# Designing a minibinder against HPr

A histidine sits in a loop of the phosphocarrier protein HPr from a Planctomycetaceae bacterium, near arginines and a helical patch of leucines and methionine. This site is the target of a 75-residue helical minibinder. All structures and binding outcomes here are computed, not measured.

Target sequence: MTAATQELPQGPGPLTARRRVVFTRASGLHLRPADQLVRRAAAFQADIWLEGPGGRASGKSLLDLMVLAAACGTMLEIEARGPDAEEAVAALAALIGTGFEASEEGGHYAR

Starting binder: SSPELERRIKKKAKKIFDVQLKGDPLTKEEIEKVYNLTVEAAAKKFGLKESDPEIMKELRKIIREVLDEVLKEIQ

The predicted pose of the binder on its target:
């Protein structure tokens, strides 16, 4: 006879990672940086969210990010849940913290 | 009710357009994309029936008025 009692849904389930980052882009989180963020987030299996004063947005939804409307100086919390959650948070924090274009130009292509 | 809803829609659209359009200059195509996404966002935020063409026509009209005003402020 097999007992089917389970207290937790999944023991080795998705990892959770969080990182706070200040949004430093003077022009704010408008269409272009939002699109870059969505494309970067799409490379990861984890679910990704950004939270700020304007609310919580999926990092994989261009619509959500536009509505978030983060301005320069806004503190954002990145949360990811999934097998690559830590990598996702690190990548998005780097993208946001370096102002998007500077990170893509100075760092990634040269390295 | 309806005038209050329209006021809330306009306020939401204005906030989005201020961030989206008053930063970096956008192309005409990008501005239209911002507009269309804003319409979708407002429909979801305020629980409007997106499958109803008359409701969406009214929403688009309201948000287009806000877009035109913000664009005039920029230029």
């Amino acid at each position: 006879m097999t007992a089917a009692t389970q207290e937790l849904p999944q023991g080795p389930g998705p990892l959770t990672a969080r990182r706070r980052v200040v949004f430093t882009r003077a022009s704010g989180l408008h269409l272009r940086p939002a699109d870059q963020l969505v494309r970067r987030a799409a490379a990861f299996q984890a679910d990704i969210w950004l939270e700020g004063p304007g609310g919580r947005a999926s990092g994989k939804s261009l619509l959500d990010l536009m509505v978030l409307a983060a301005a320069c100086g806004t503190m954002l919390e990145i949360e990811a849940r999934g097998p690559d959650a830590e990598e996702a948070v690190a990548a998005l924090a780097a993208l946001i913290g370096t102002g998007f274009e500077a990170s893509e130009e100075g760092g990634h292509y040269a390295r | 009710s309806s005038p209050e809803l329209e006021r809330r829609i306009k306020k939401k659209a204005k906030k989005i357009f201020d961030v989206q359009l008053k930063g970096d200059p956008l192309t005409k195509e990008e501005i239209e994309k911002v507009y269309n996404l804003t319409v979708e966002a407002a429909a979801k935020k305020f629980g409007l029936k997106e499958s109803d063409p008359e409701i969406m026509k009214e929403l688009r009209k309201i948000i287009r008025e806000v877009l035109d005003e913000v664009l005039k402020e920029i230029q």

Each mutant is made from the template, the best design so far, and compared with it.

## Around the target's Leu31 and His30

What does K33N do, given that Lys33 in the binder's second helix rests against the target's Leu31? The mutant ranks worse and is dropped. It has no reliably modelled binding position. Lysine's long hydrocarbon stem probably covers the leucine in a way that short, polar asparagine cannot.

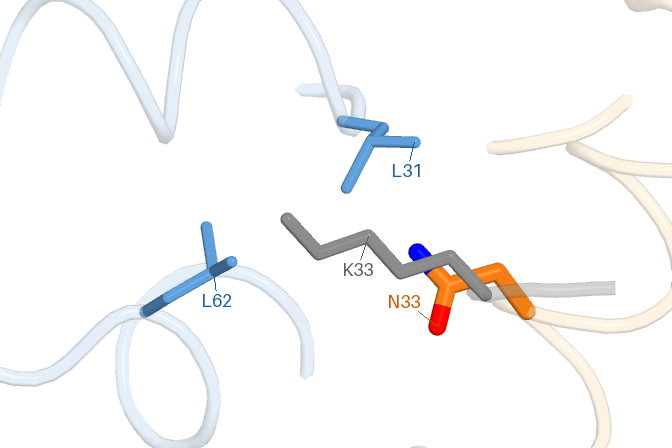
K33N beside the target's Leu31 and Leu62, with the old side chain gray, the new one orange and target residues blue. Dashes in these pictures mark polar contacts in a single prediction; the description keeps to bonds found in a majority of the models.

How do V19H and D24E fare together? Val19, in the binder's first helix, touches the target's Ala69, while the binder's loop residue Asp24 forms a salt bridge with the target's Arg25 and hydrogen bonds with its Ser27 and His30. Predicted affinity is higher, and this becomes the template. His19 keeps the Ala69 contact and hydrogen-bonds to the target's Leu29 backbone, which the binder's Gln20 releases. Glu24 loses Ser27 but adds a salt bridge to the target's Arg32. Longer reach could help at either position.

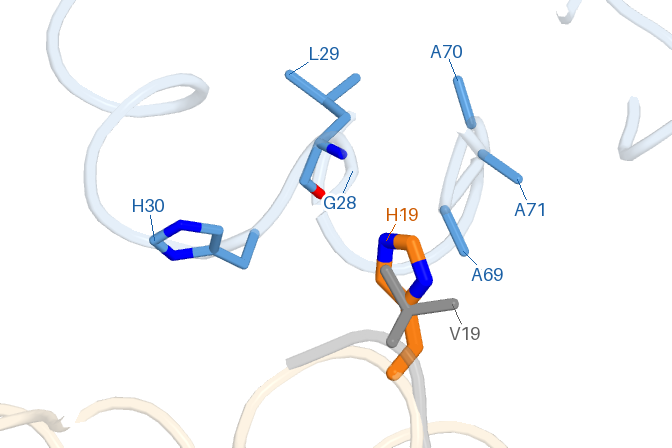
V19H with the target's Gly28 to His30 and Ala69 to Ala71.

What follows from Q20V? Gln20, in the binder's first helix, lies against the target's His30 and Met66 and hydrogen-bonds to its Leu31 backbone. This mutant ranks far worse, so Gln20 stays. No dependable complex emerges, plausibly because valine has neither the length nor the amide for that bond.

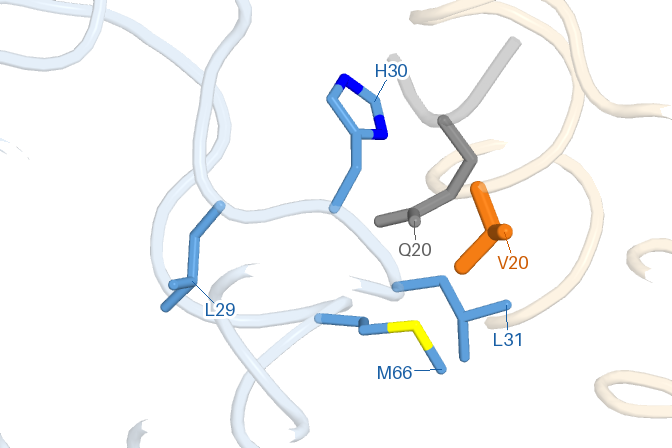
Q20V among the target's Leu29, His30, Leu31 and Met66.

Where do E24D and E40L leave the design? The binder's Glu24 engages the target's Arg25, His30 and Arg32, and its second-helix Glu40 leans on the target's Leu63. The ranking is essentially unchanged, and the template stands. Asp24 keeps the Arg25 salt bridge and His30 hydrogen bond but loses Arg32, while Leu40 still meets Leu63. Either both swaps matter little or their effects cancel.

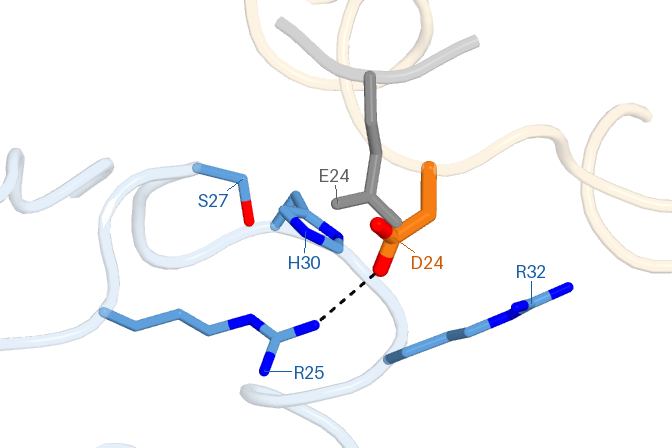
E24D with the target's Arg25, Ser27, His30 and Arg32.

What about G23A, at a binder loop glycine with no lasting target contact? The mutant ranks better and takes over as template. The added methyl group settles against the target's Ser27 and His30. It likely fills a small gap, and may also stiffen the loop.

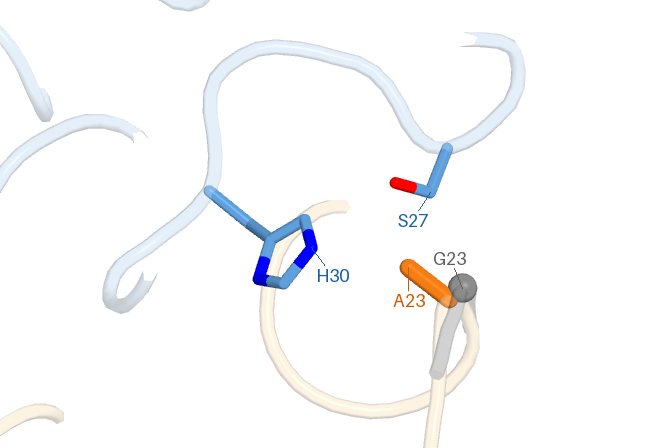
G23A next to the target's Ser27 and His30.

## The binder's second helix and the loop before it

What happens with A23G and L37N? The binder's Ala23 touches the target's Ser27 and His30, and its second-helix Leu37 nestles among the target's Leu62, Leu63 and Met66. Predicted affinity is far lower, and both swaps are discarded. The binder's placement becomes uncertain. Since the previous template docked with Gly23, the likelier cause is the polar asparagine facing a hydrophobic patch.

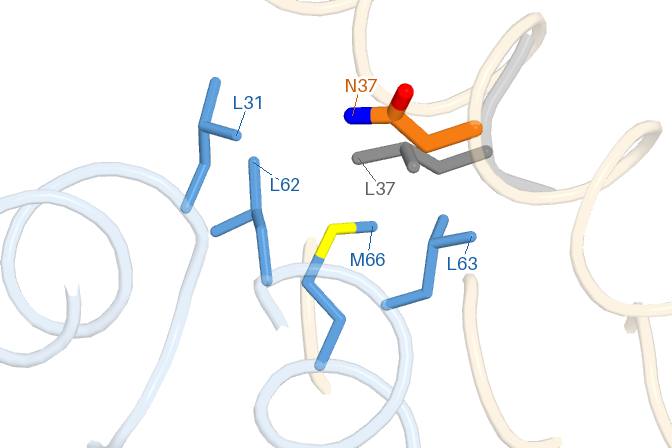
L37N with the target's Leu31, Leu62, Leu63 and Met66.

How does the pairing of P25V and E40Y compare? The binder's loop residue Pro25 hydrogen-bonds through its backbone to the target's Arg32, and its Glu40 touches the target's Leu63. The mutant ranks worse and is set aside. Val25 preserves the backbone bond, but neither Tyr40 nor the binder's Lys44 holds on to Leu63. Weaker coverage of that leucine or a looser loop could be responsible.

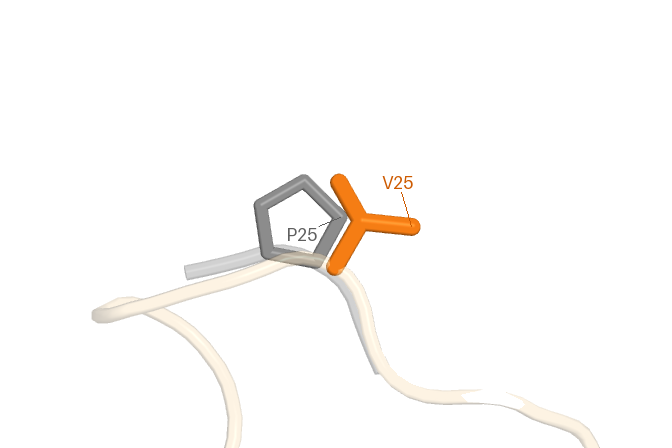
P25V, with no target residue near enough to be drawn.

What comes of combining Q20S, E30L, K33F and L37I? The binder's Gln20 meets the target's His30, Leu31 and Met66, and its Leu37 meets Leu62, Leu63 and Met66. Its Glu30 and Lys33 both cover the target's Leu31, with Glu30 also forming a salt bridge to Arg32. The combination ranks far worse and goes no further. The model cannot place it with confidence. Lost polar bonds and altered shapes are both plausible causes, and no single swap can be blamed.

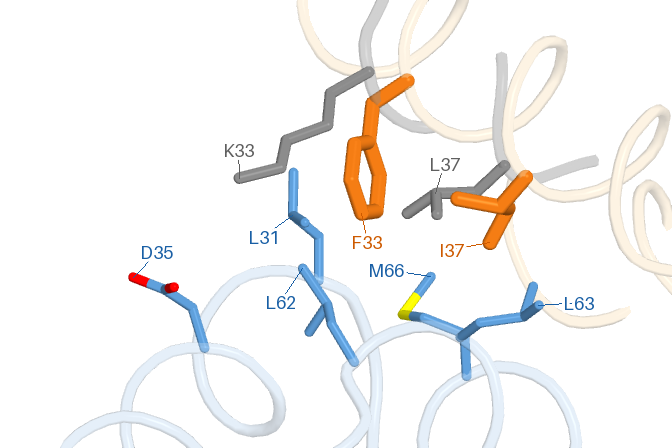
L37I and K33F facing the target's Leu31, Asp35, Leu62, Leu63 and Met66.

What is the effect of T27S, where the binder's loop threonine only grazes the target's Arg32? Predicted affinity is about level, so Thr27 remains. Serine grazes Arg32 too, and the binder's Glu24 loses its hydrogen bond to the target's His30. Neither that bond nor threonine's methyl group seems to matter much.

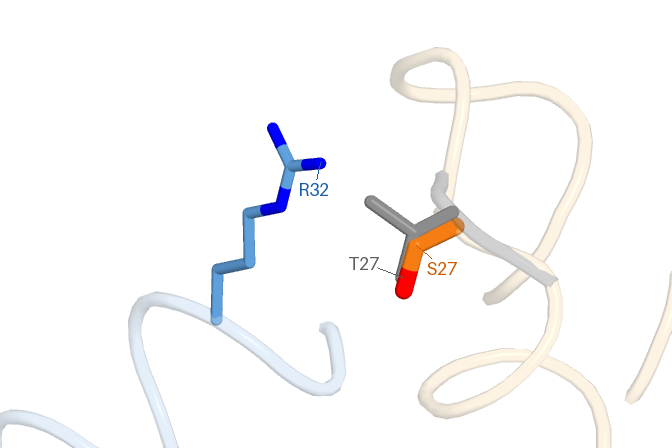
T27S near the target's Arg32.

## Along the target's Leu63, Met66 and Ala69

How does a mutant with I16L, K49D, E50M and E54K perform? Ile16, in the binder's first helix, contacts the target's Met66. The other positions, in the binder's second loop and third helix, have no persistent contact with HPr. It ranks better, and all four swaps enter the template. Leu16 only brushes the target's Met66 and Val67, the other new residues make no steady contact, and the binder's His19 now rests on the target's Leu29. The first helix may sit more comfortably, but the contacts do not show which swap helps.

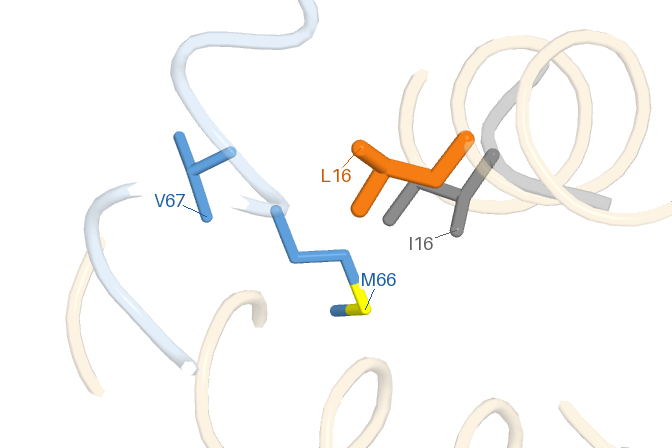
I16L beside the target's Met66 and Val67.

What does E40N change, with the binder's Glu40 lying on the target's Leu63? Predicted affinity is lower, and the glutamate is retained. Asn40 still touches Leu63, so the contacts offer no clear explanation. Asparagine is less favorable in helices than glutamate or leucine, which may contribute.

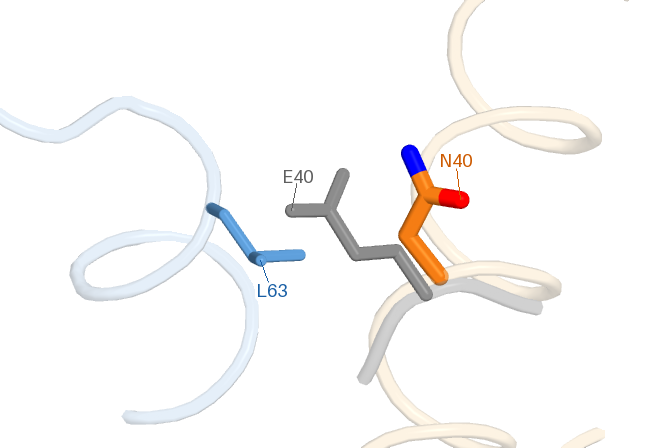
E40N against the target's Leu63.

Where does H19G with Y35F rank? The binder's His19 fits against the target's Gly28, Leu29, His30 and Ala69 and hydrogen-bonds to the Leu29 backbone. Tyr35, in the binder's second helix, has no regular target contact. The mutant ranks worse, leaving the template as it is. Neither new residue engages HPr, and the binder's Pro25 and Leu26 lose hold of the target's Arg32. Removing the histidine is the likelier cause, although the swaps are not tested separately.

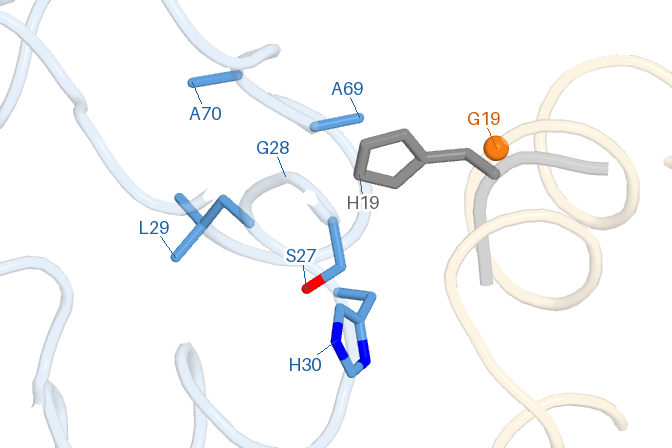
H19G with the target's Ser27 to His30, Ala69 and Ala70.

And K12Y, where a lysine in the binder's first helix just reaches the target's Val67? Predicted affinity is higher, making this the new template. Tyr12 also touches Val67 only lightly. An aromatic ring may suit this nonpolar edge better than a charge, but the contacts leave the gain unexplained.

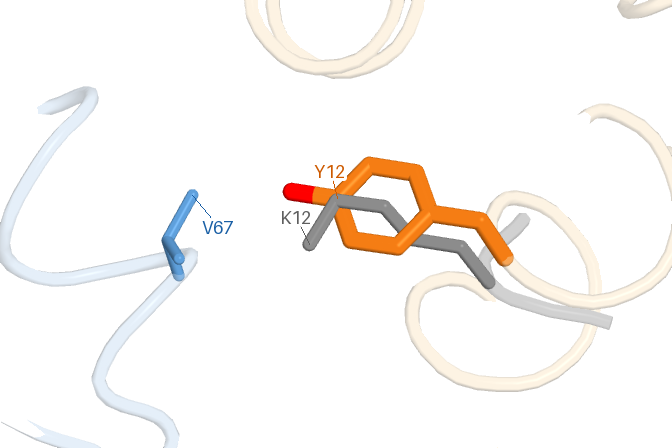
K12Y near the target's Val67.

## Between the target's Met66 and Arg32

How does Q20I compare, when the binder's Gln20 lies against the target's His30 and Met66 and bonds to its Leu31 backbone? It ranks far worse and is rejected. As with valine, the prediction settles on no trustworthy arrangement. Extra hydrophobic bulk apparently cannot replace the amide's hydrogen bond.

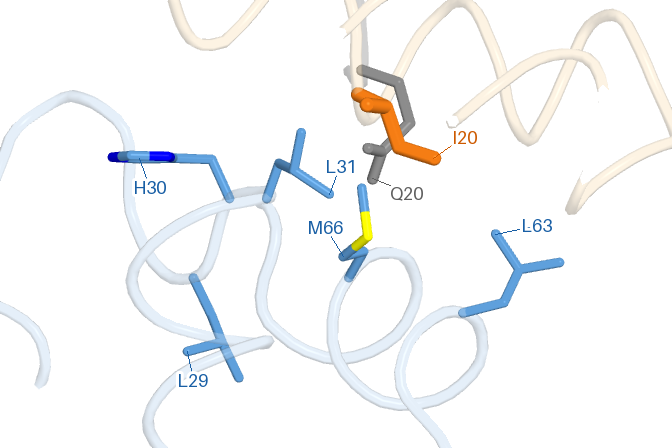
Q20I among the target's Leu29, His30, Leu31, Leu63 and Met66.

What about Q20K with K44S? The binder's Gln20 has those same partners, and its second-helix Lys44 skims the target's Leu63. Predicted affinity is again far lower, and neither swap is kept. The docking is unreliable. Lysine has length but puts a charge where a neutral amide fits, which probably matters more than the marginal contact at position 44.

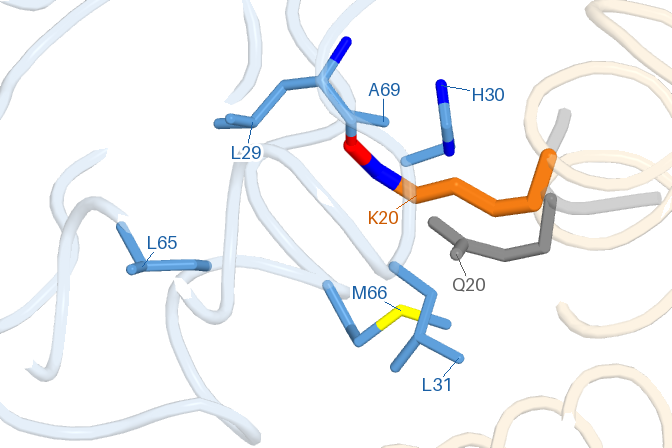
Q20K with the target's Leu29 to Leu31, Leu65, Met66 and Ala69.

What does E30L do alone? Glu30, in the binder's second helix, lies across the target's Leu31 and Arg32 and forms a salt bridge with the arginine. The mutant ranks far worse, so Glu30 stays. Leu30 keeps only Leu31. The binder's Pro25 and Leu26 also lose Arg32, and its Ala23 leaves the target's Ser27. New contacts, from the binder's Gln20 to the target's Met66 backbone and from its Glu24 to Arg32, do not compensate. The acid probably holds the arginine where the binder's loop can meet it.

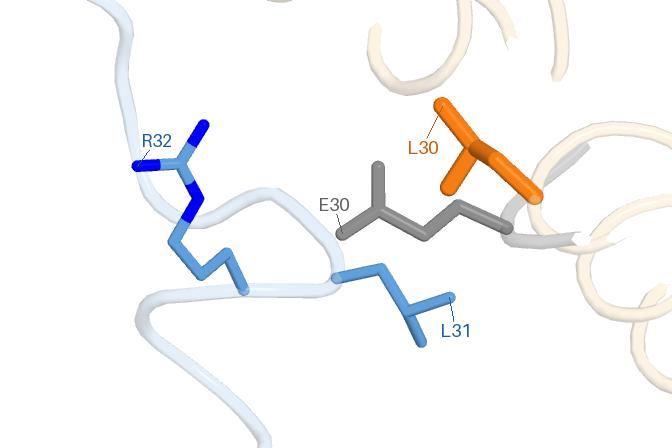
E30L beside the target's Leu31 and Arg32.

How do L16V and L26H fare? The binder's Leu16 brushes the target's Met66 and Val67, and its loop residue Leu26 presses on the target's Arg32. Predicted affinity is far lower, and the template is unchanged. Val16 retains only a faint Met66 contact. His26 leaves Arg32 to lie against and hydrogen-bond with the target's His30, to which the binder's Glu24 also bonds. These bonds seem a poor trade for the lost nonpolar contacts, though either swap could be responsible.

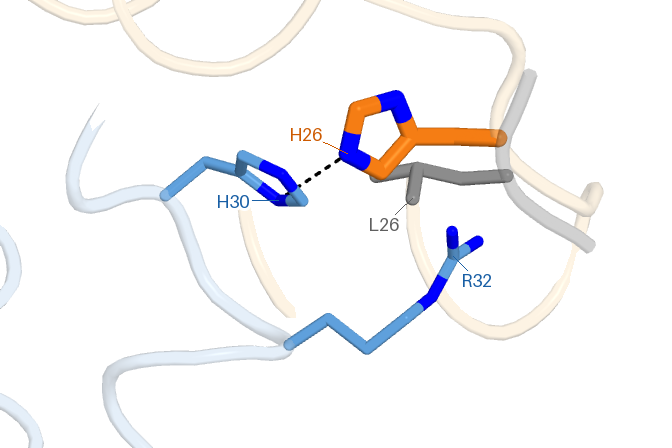
L26H with the target's His30 and Arg32.

## The assembled interface

The best design overall is the template formed by the K12Y mutant. It carries K12Y, I16L, V19H, G23A, D24E, K49D, E50M and E54K, ranks far better than the start, and has a confidently predicted interface.

Final binder: SSPELERRIKKYAKKLFDHQLKAEPLTKEEIEKVYNLTVEAAAKKFGLDMSDPKIMKELRKIIREVLDEVLKEIQ

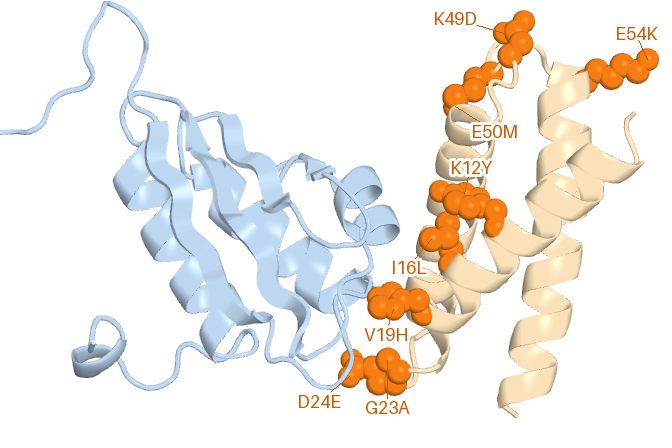
The final complex, with the target pale blue, the binder pale orange and side chains that differ from the start as orange spheres.

## What this target wants

Along the target's His30 loop, the predictions favor a neutral amide at binder position 20 and histidine at 19, each hydrogen-bonding to the target's backbone, with alanine's small methyl group at 23. At the target's Arg32, they favor glutamate at binder position 30, supported by Pro25, Leu26 and an acid at 24, where aspartate or glutamate may serve.

Over the target's Leu31, Leu62, Leu63 and Met66, the modelled binder supplies nonpolar surface from Leu37, Val34 and the stems of Lys33 and Glu40. Tyrosine is preferred to lysine at binder position 12, for unclear reasons.

The predictions argue against replacing the binder's Gln20, exchanging its Glu30 for a hydrophobic residue, or putting asparagine at 33, 37 or 40. Glycine at 19 and histidine at 26 also look unfavorable, though each is seen only alongside another swap.